Q: The target is the Mycobacterium lipoprotein LprC: MTTDILAKTVGADPLDIQSTFVGAICRWQAANPAGLIDITRFWFEQGSLANERKVAEGLKYQIESRSIAGVQSIVMRPNDPNGSCGVASDAAGVVGWWVNPQAPGIDACAQAIKLMELTLSTNS

The starting minibinder is: SDFIEAIIDEALEKLIELAEELSAEELIEEIIDIAEEVLEEYIDDEEIIEEILDEFEPFLPLAKGFFKDNPLMLIHVAINNLKEIIQEINQ

Predicted structure:
């Protein structure tokens, strides 16, 4: 995932994106006209979609099963005021994308699903 | 294995209960304390526990920055990272 592709996906200027990488986690902070957006990708080779579902259920997220790029996935909505959304896919362990806007008005699920589509299509 | 899964499941259950009450900032210290407490139940070697915690603890302040108003994501990421570390050391 390049900074340019990520910026286009979330409606941000690539020059306004800051990125940090810590172990299995990549984070970007992007500026969208609606506000700042925190974007996280994780890949846990020892993780599982079942574990992701268990965490989401314990935290009382709304969960929807979905196929993304032919891969078994879940969409997770915490129903927070800013409309955060995550997706997790059963790919070599588990791969996940979270989009956490700092203000309302962003379709975070559409962005997270698109980021996952791009990830699974380029790595499959 | 069953051993690592038991550690992770126990830590997860404890942290989920706290998440309803605590912010991400408050959770950092609790995540470390619970991870140490649960590791001590399953691992007898203090040097192995310390090796796990030495790799785990620096991760948490950075993860907090990622998820500052989302303590549930902090738990999510911390638990999975702990599992990865335990499995790497246990190899």
């Amino acid at each position: 995932m390049t900074t340019d592709i990520l910026a286009k996906t979330v409606g941000a200027d690539p020059l306004d994106i800051q990125s940090t990488f810590v172990g299995a986690i990549c984070r970007w902070q992007a500026a969208n006209p609606a506000g700042l957006i925190d974007i996280t990708r994780f890949w846990f080779e020892q993780g599982s979609l079942a574990n992701e579902r268990k965490v989401a259920e314990g935290l009382k997220y709304q969960i929807e099963s979905r196929s993304i790029a032919g891969v078994q996935s879940i969409v997770m909505r915490p129903n927070d005021p800013n409309g955060s959304c995550g997706v997790a896919s059963d790919a070599a362990g588990v791969v996940g994308w979270w989009v956490n806007p700092q203000a309302p008005g962003i379709d975070a699920c559409a962005q997270a699903i698109k980021l996952m589509e791009l990830t699974l299509s380029t790595n499959s | 294995s069953d051993f690592i899964e038991a550690i992770i499941d126990e830590a997860l259950e404890k942290l989920i209960e706290l998440a309803e009450e605590l912010s991400a900032e408050e959770l950092i210290e609790e995540i470390i304390d619970i991870a140490e407490e649960v590791l001590e139940e399953y691992i007898d070697d203090e040097e192995i526990i310390e090796e796990i915690l030495d790799e785990f603890e620096p991760f948490l302040p950075l993860a907090k920055g990622f998820f500052k108003d989302n303590p549930l994501m902090l738990i999510h990421v911390a638990i999975n990272n702990l599992k990865e570390i335990i499995q790497e050391i246990n190899q």

A: Every structure and effect described here is a computational prediction, judged at the binding interface, rather than a measurement.

Q: The first variant has F66W in the binder's third helix and E84D in its fourth. The starting design has no reliable pose, so the old contacts are unknown. Do these mutations bring stronger predicted binding?

A: Yes, stronger binding is predicted, and this becomes the template. W66 lies against the target's strand residues T20 and R27, and D84 meets its F44. The broad ring may help seat the binder, but the two effects cannot be separated.

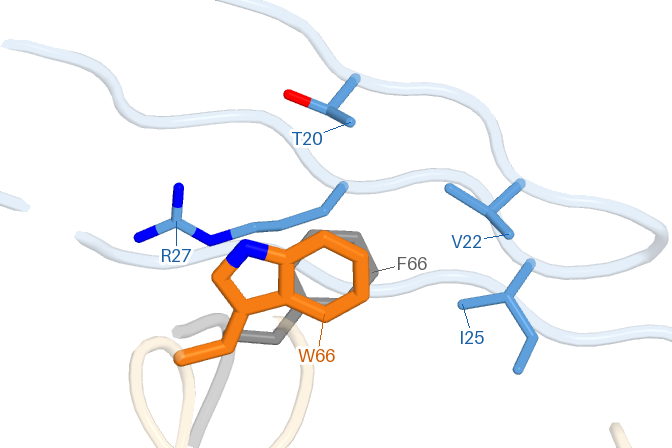
F66W near target T20, V22, I25 and R27, with the old side chain gray, the new one orange and target residues blue. In every panel, a dashed line is a polar contact in that particular model; a bond that most other predictions lack is treated as absent in the text.

Q: S1, at the binder's tip, has no stable contact, and E20, in the first helix, grazes the target's K60. Would you expect S1Y with E20R to loosen the hold?

A: Yes, the modelled hold loosens, and no dependable pose remains. Arginine near K60 might be repelled, though either mutation could be responsible.

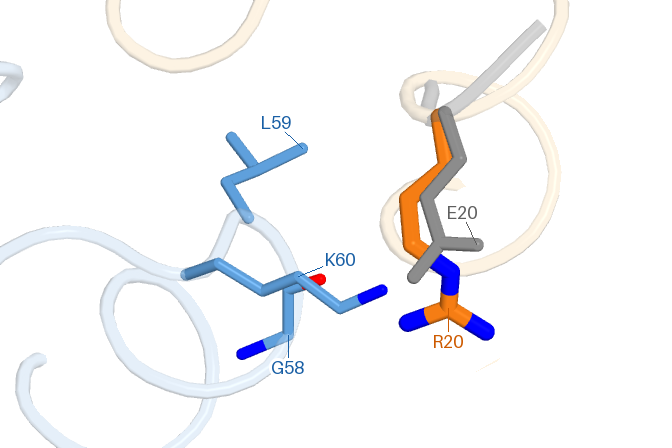
E20R, overlaid on the template's pose, near target G58, L59 and K60.

Q: In the fourth helix, M73 touches the target's W98 and H76 hydrogen-bonds to its E52. How does the M73L, H76S variant compare with the template?

A: It is predicted to bind more tightly, and both mutations stay. L73 reaches target T40, F42 and W98, while S76 keeps the E52 bond and touches F44. The binder's N70 and I75 gain contacts, although D84 leaves F44. Compact side chains may let this helix settle closer.

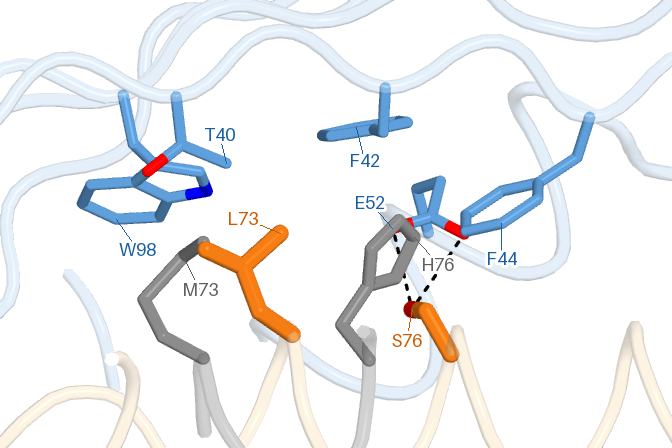
M73L and H76S with target T40, F42, F44, E52 and W98.

Q: I16, in the first helix, rests on the target's V55 and G58. Does I16L strengthen predicted binding?

A: Yes, and it joins the template. L16 adds target L59, probably because leucine branches farther from the backbone and suits this hydrophobic helix face. The binder's N70 also gains a hydrogen bond to target N100, while its F59 and S76 lose some packing.

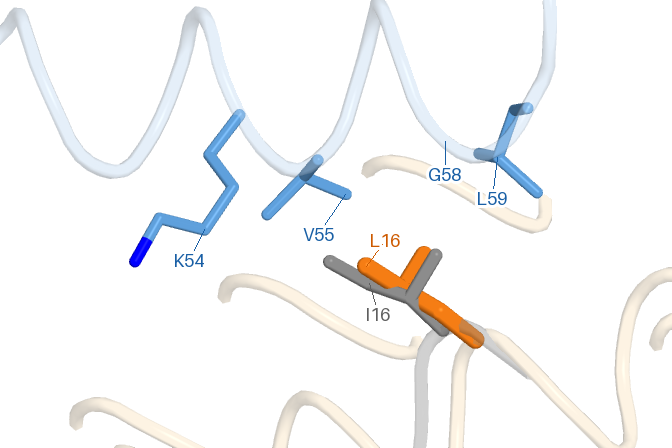
I16L with target K54, V55, G58 and L59.

Q: N80, in the fourth helix, leans on the target's F44. Would you expect N80G to loosen the hold?

A: Yes, it loosens in the prediction. Glycine only skims target F44, N51 and E52, and contacts shift elsewhere, with the N100 bond among the losses. Removing the side chain probably leaves a gap and makes the helix less stable.

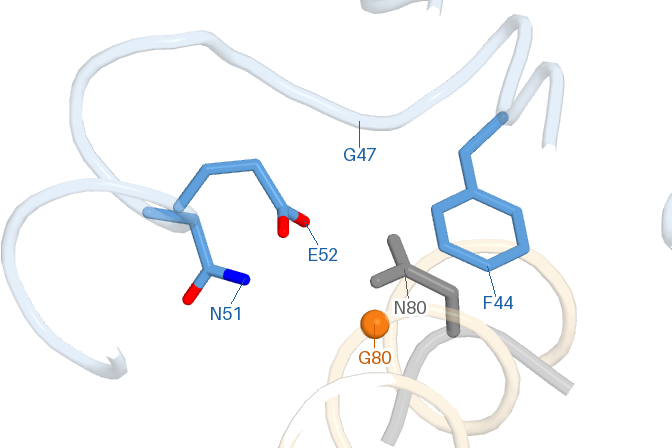
N80G with target F44, G47, N51 and E52.

Q: D84 now just brushes the target's Q46. How does the D84S variant compare?

A: Its computed binding is about the same, so the template keeps D84. Serine makes no lasting contact, suggesting that this position contributes little here.

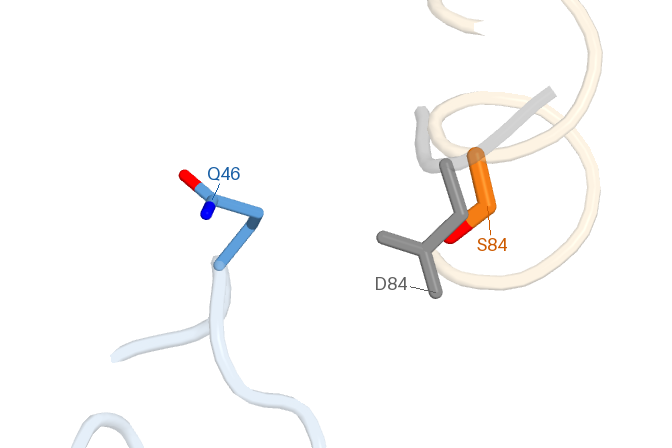
D84S beside target Q46.

Q: Back at N80, which sits against the target's F44, does N80Q give stronger predicted binding?

A: No, predicted binding weakens. Glutamine still touches F44, so the contacts leave this unexplained. With glycine also worse, the site may prefer asparagine's length.

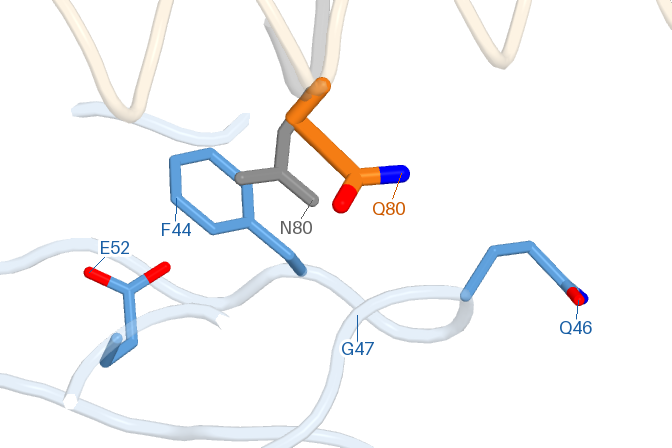
N80Q with target F44, Q46, G47 and E52.

Q: L16 covers the target's V55, G58 and L59, and P71, early in the fourth helix, also touches that L59. Would you expect L16M with P71D to loosen the hold?

A: Yes, the modelled hold is far looser. M16 loses L59, while D71 stays against it. Thinner packing and a charge beside a greasy side chain could each be costly.

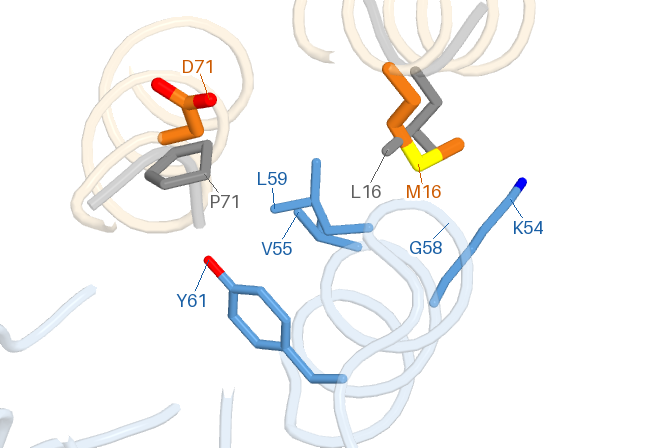
L16M and P71D with target K54, V55, G58, L59 and Y61.

Q: L62, in the third helix, contacts the target's V22, and S76 bonds to its E52. How does the L62V, S76G variant compare?

A: It is predicted to bind much more weakly. V62 still meets V22, but G76 has no persistent contact. The binder's N80 picks up a bond to E52, while the N100 bond disappears. Losing the serine hydroxyl may matter, though both new residues are also poorer helix formers.

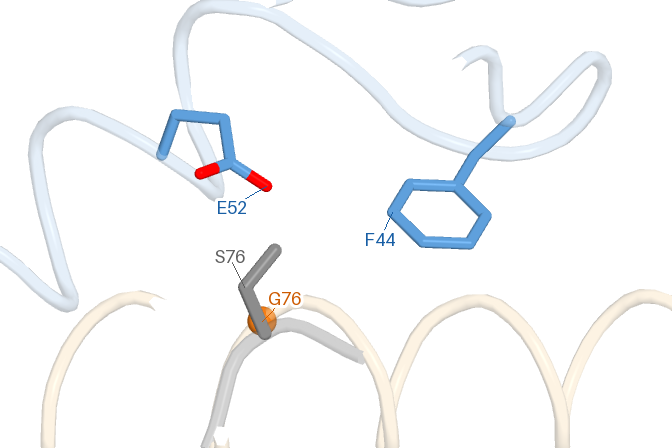
S76G with target F44 and E52.

Q: L12, in the first helix, lies against the target's K54 and V55. Does L12F improve predicted binding?

A: No, predicted binding falls sharply, and the pose becomes uncertain. A wide, rigid ring may not fit against this target helix.

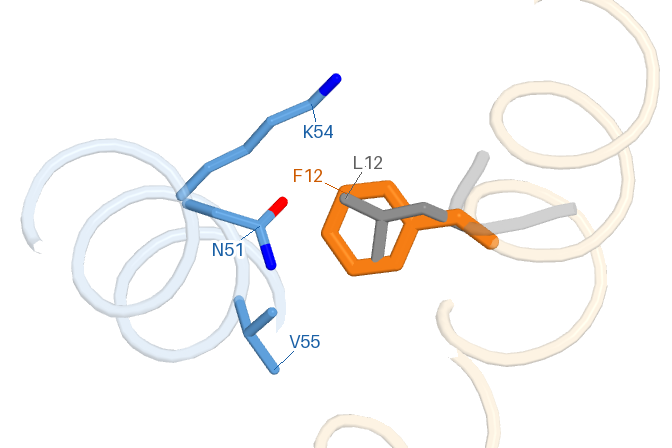
L12F with target N51, K54 and V55.

Q: L73 nestles against the target's T40, F42 and W98, and N80 against its F44. Would you expect L73Q with N80F to loosen the hold?

A: Yes, greatly, and the prediction gives no trustworthy pose. Glutamine puts a polar group on an aromatic patch, and phenylalanine may crowd position 80. Either could account for the loss.

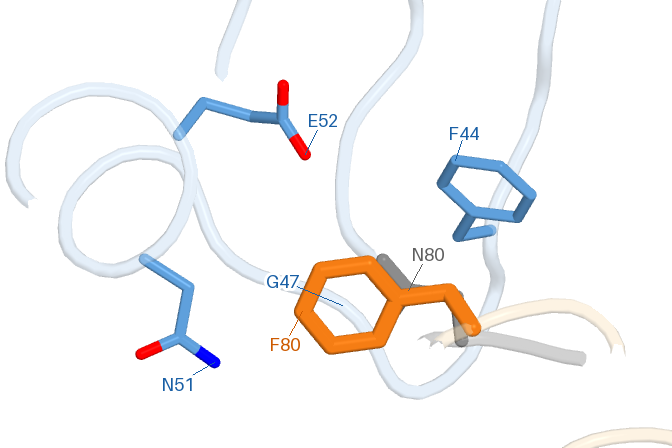
N80F with target F44, G47, N51 and E52.

Q: W66 now spans the target's T20, V22, I25 and R27. How does the W66F variant compare?

A: Its predicted binding roughly matches the template's, so W66 stays. Phenylalanine covers the same residues, although the binder's N70 loses its N100 bond. Either aromatic ring seems adequate in this template.

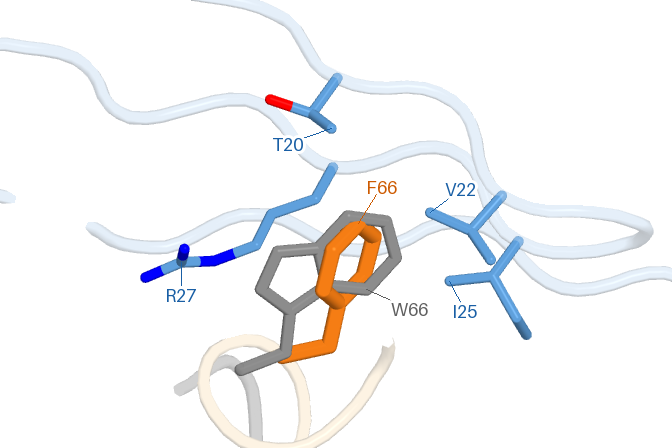
W66F with target T20, V22, I25 and R27.

Q: L12 touches the target's K54 and V55, and K83, in the fourth helix, hydrogen-bonds to the backbone of its Q46. Does L12E with K83A strengthen predicted binding?

A: No, it weakens in the model. E12 bonds to target N51, forms a salt bridge with K54 and retains V55, but A83 makes no consistent contact. The lost backbone bond may outweigh these additions, or glutamate may itself be a poor trade for leucine.

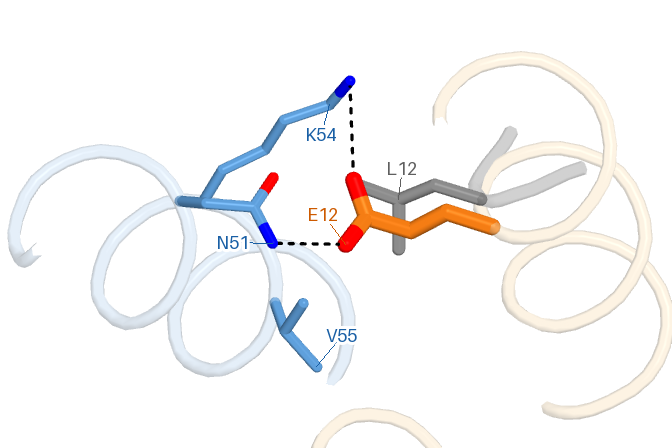
L12E with target N51, K54 and V55.

Q: L72, in the fourth helix, sits among the target's V55, A56, L59, Y61 and W98, and L73 against its T40, F42 and W98. Would you expect L72T with L73F to loosen the hold?

A: Yes, the computed hold loosens greatly. T72 hydrogen-bonds to Y61 but loses A56, F73 adds target I25, and the binder's N80 bonds to E52. Despite the new contacts, threonine may underfill a largely hydrophobic pocket, or phenylalanine may be too bulky next door.

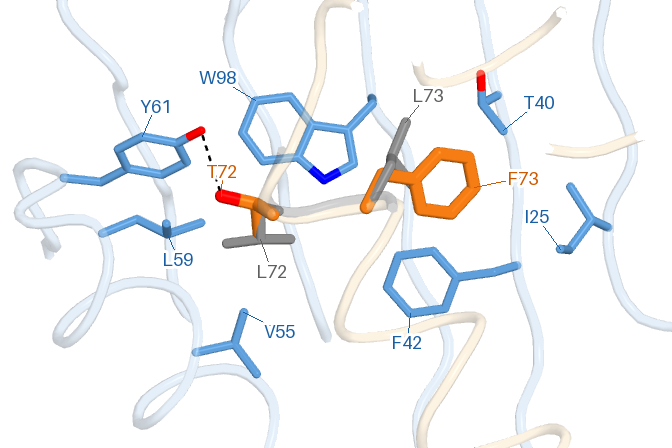
L72T and L73F with target I25, T40, F42, V55, L59, Y61 and W98.

Q: S76 bonds to the target's E52, and D84 is in faint contact with its Q46. How does the S76A, D84E variant compare?

A: It is predicted to bind far more weakly. A76 only grazes target F44 and E52, while E84 rests against Q46. Alanine suits helices, so the missing hydroxyl is a likely cause, as it may have been with glycine. Neither substitution at 76 comes alone, however.

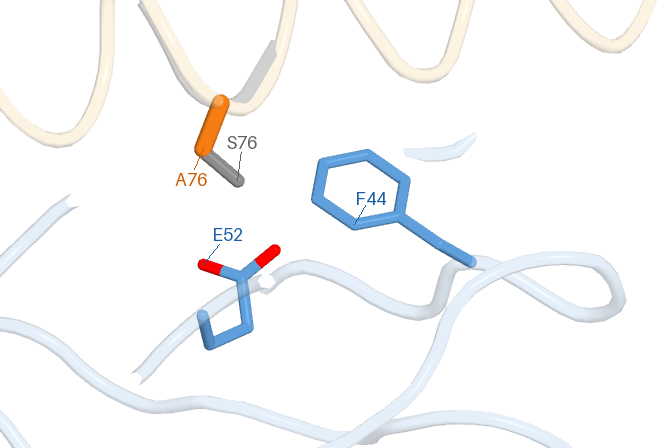
S76A with target F44 and E52.

Q: Returning to L12, against the target's K54 and V55, does L12R bring stronger predicted binding?

A: Yes, stronger binding is predicted, and R12 enters the template. It keeps both contacts and hydrogen-bonds to target N51, while the binder's N80 gains a bond to E52. Arginine's long, flexible stem may pack like leucine while its tip reaches a polar partner. That apparently outweighs the nearby positive charge of K54.

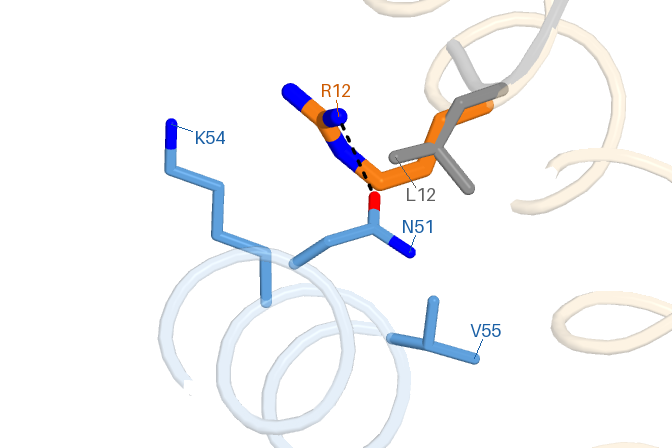
L12R with target N51, K54 and V55.

Q: L72 is now surrounded by the target's V55, A56, L59, Y61, M76 and W98. Would you expect L72Y to loosen the hold?

A: No, it tightens the modelled hold and is carried forward. Y72 keeps all those neighbors, adds target F42 and E52, and hydrogen-bonds to E52. The ring probably fills the pocket better, with its hydroxyl satisfied by the acid.

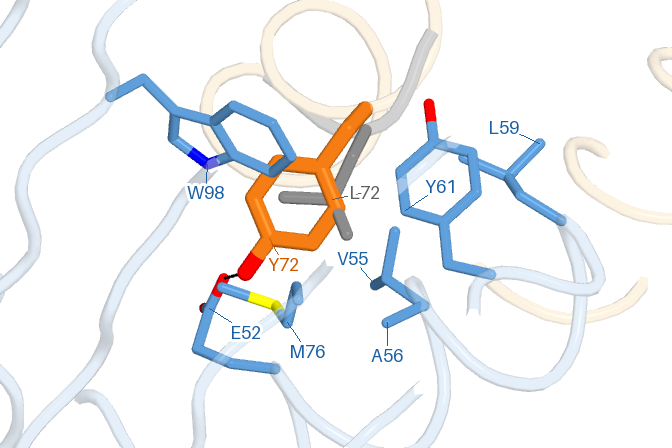
L72Y with target E52, V55, A56, L59, Y61, M76 and W98.

Q: Y72 occupies that pocket and bonds to the target's E52, while V77, on the same helix, touches its I25 and F44. How does the Y72L, V77A variant compare?

A: It binds more weakly in the prediction. L72 gives up F42 and E52, and A77 scarcely reaches I25 and F44. The binder's F67 and N70 gain contacts, but N80 loses its E52 bond and Q87 leaves target Q46. Removing tyrosine undoes the previous gain, so alanine's own cost is unclear.

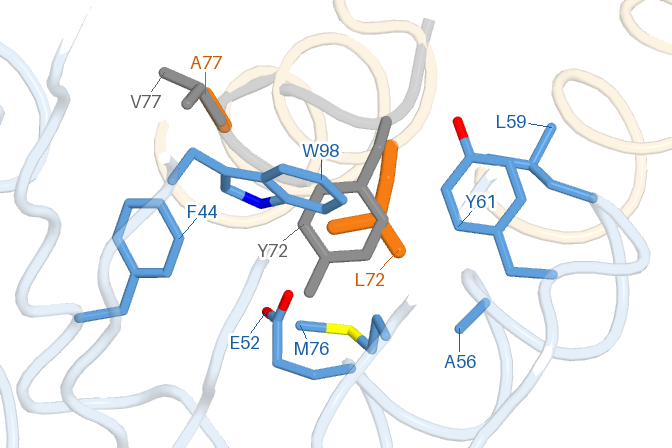
Y72L and V77A with target F44, E52, A56, L59, Y61, M76 and W98.

Q: Which design is best overall?

A: The template carrying L12R, I16L, F66W, L72Y, M73L, H76S and E84D. It has a confident pose and far better predicted binding than the start.

Its sequence is: SDFIEAIIDEAREKLLELAEELSAEELIEEIIDIAEEVLEEYIDDEEIIEEILDEFEPFLPLAKGWFKDNPYLLISVAINNLKDIIQEINQ

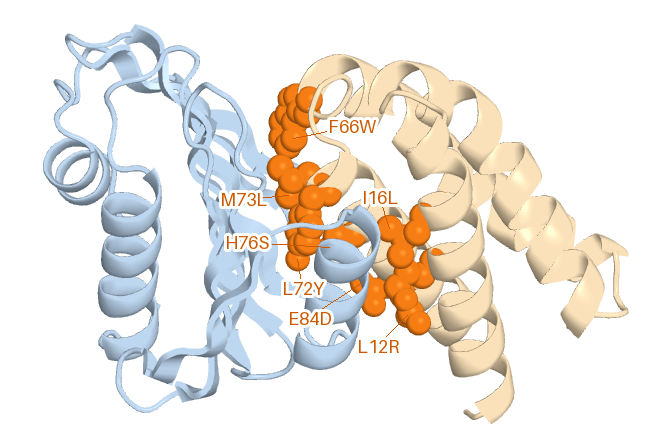
The final complex, with the target pale blue, the binder pale orange and side chains that differ from the start as orange spheres.

Q: What does this target want from a binder?

A: The predictions favor a fourth helix fitted between the target's strands and helix. It carries tyrosine at 72 to fill the pocket by target W98, leucine at 73 against target F42, and small nonpolar neighbors such as P71 and V77. Y72, S76 and N80 all hydrogen-bond to the target's E52, while K83 reaches the backbone of its Q46.

On the flanks, they favor arginine at 12 and leucine at 16 along the target's helix, and tryptophan or phenylalanine at 66 over its strands. Position 84 accepts aspartate or serine.

They disfavor phenylalanine at 12 and glycine or glutamine at 80. Paired mutations also caution, less certainly, against removing the hydroxyl at 76, shrinking 72, placing an acid at 71, or making 73 polar or bulkier. Extra contacts alone, even a salt bridge, do not ensure better predicted binding.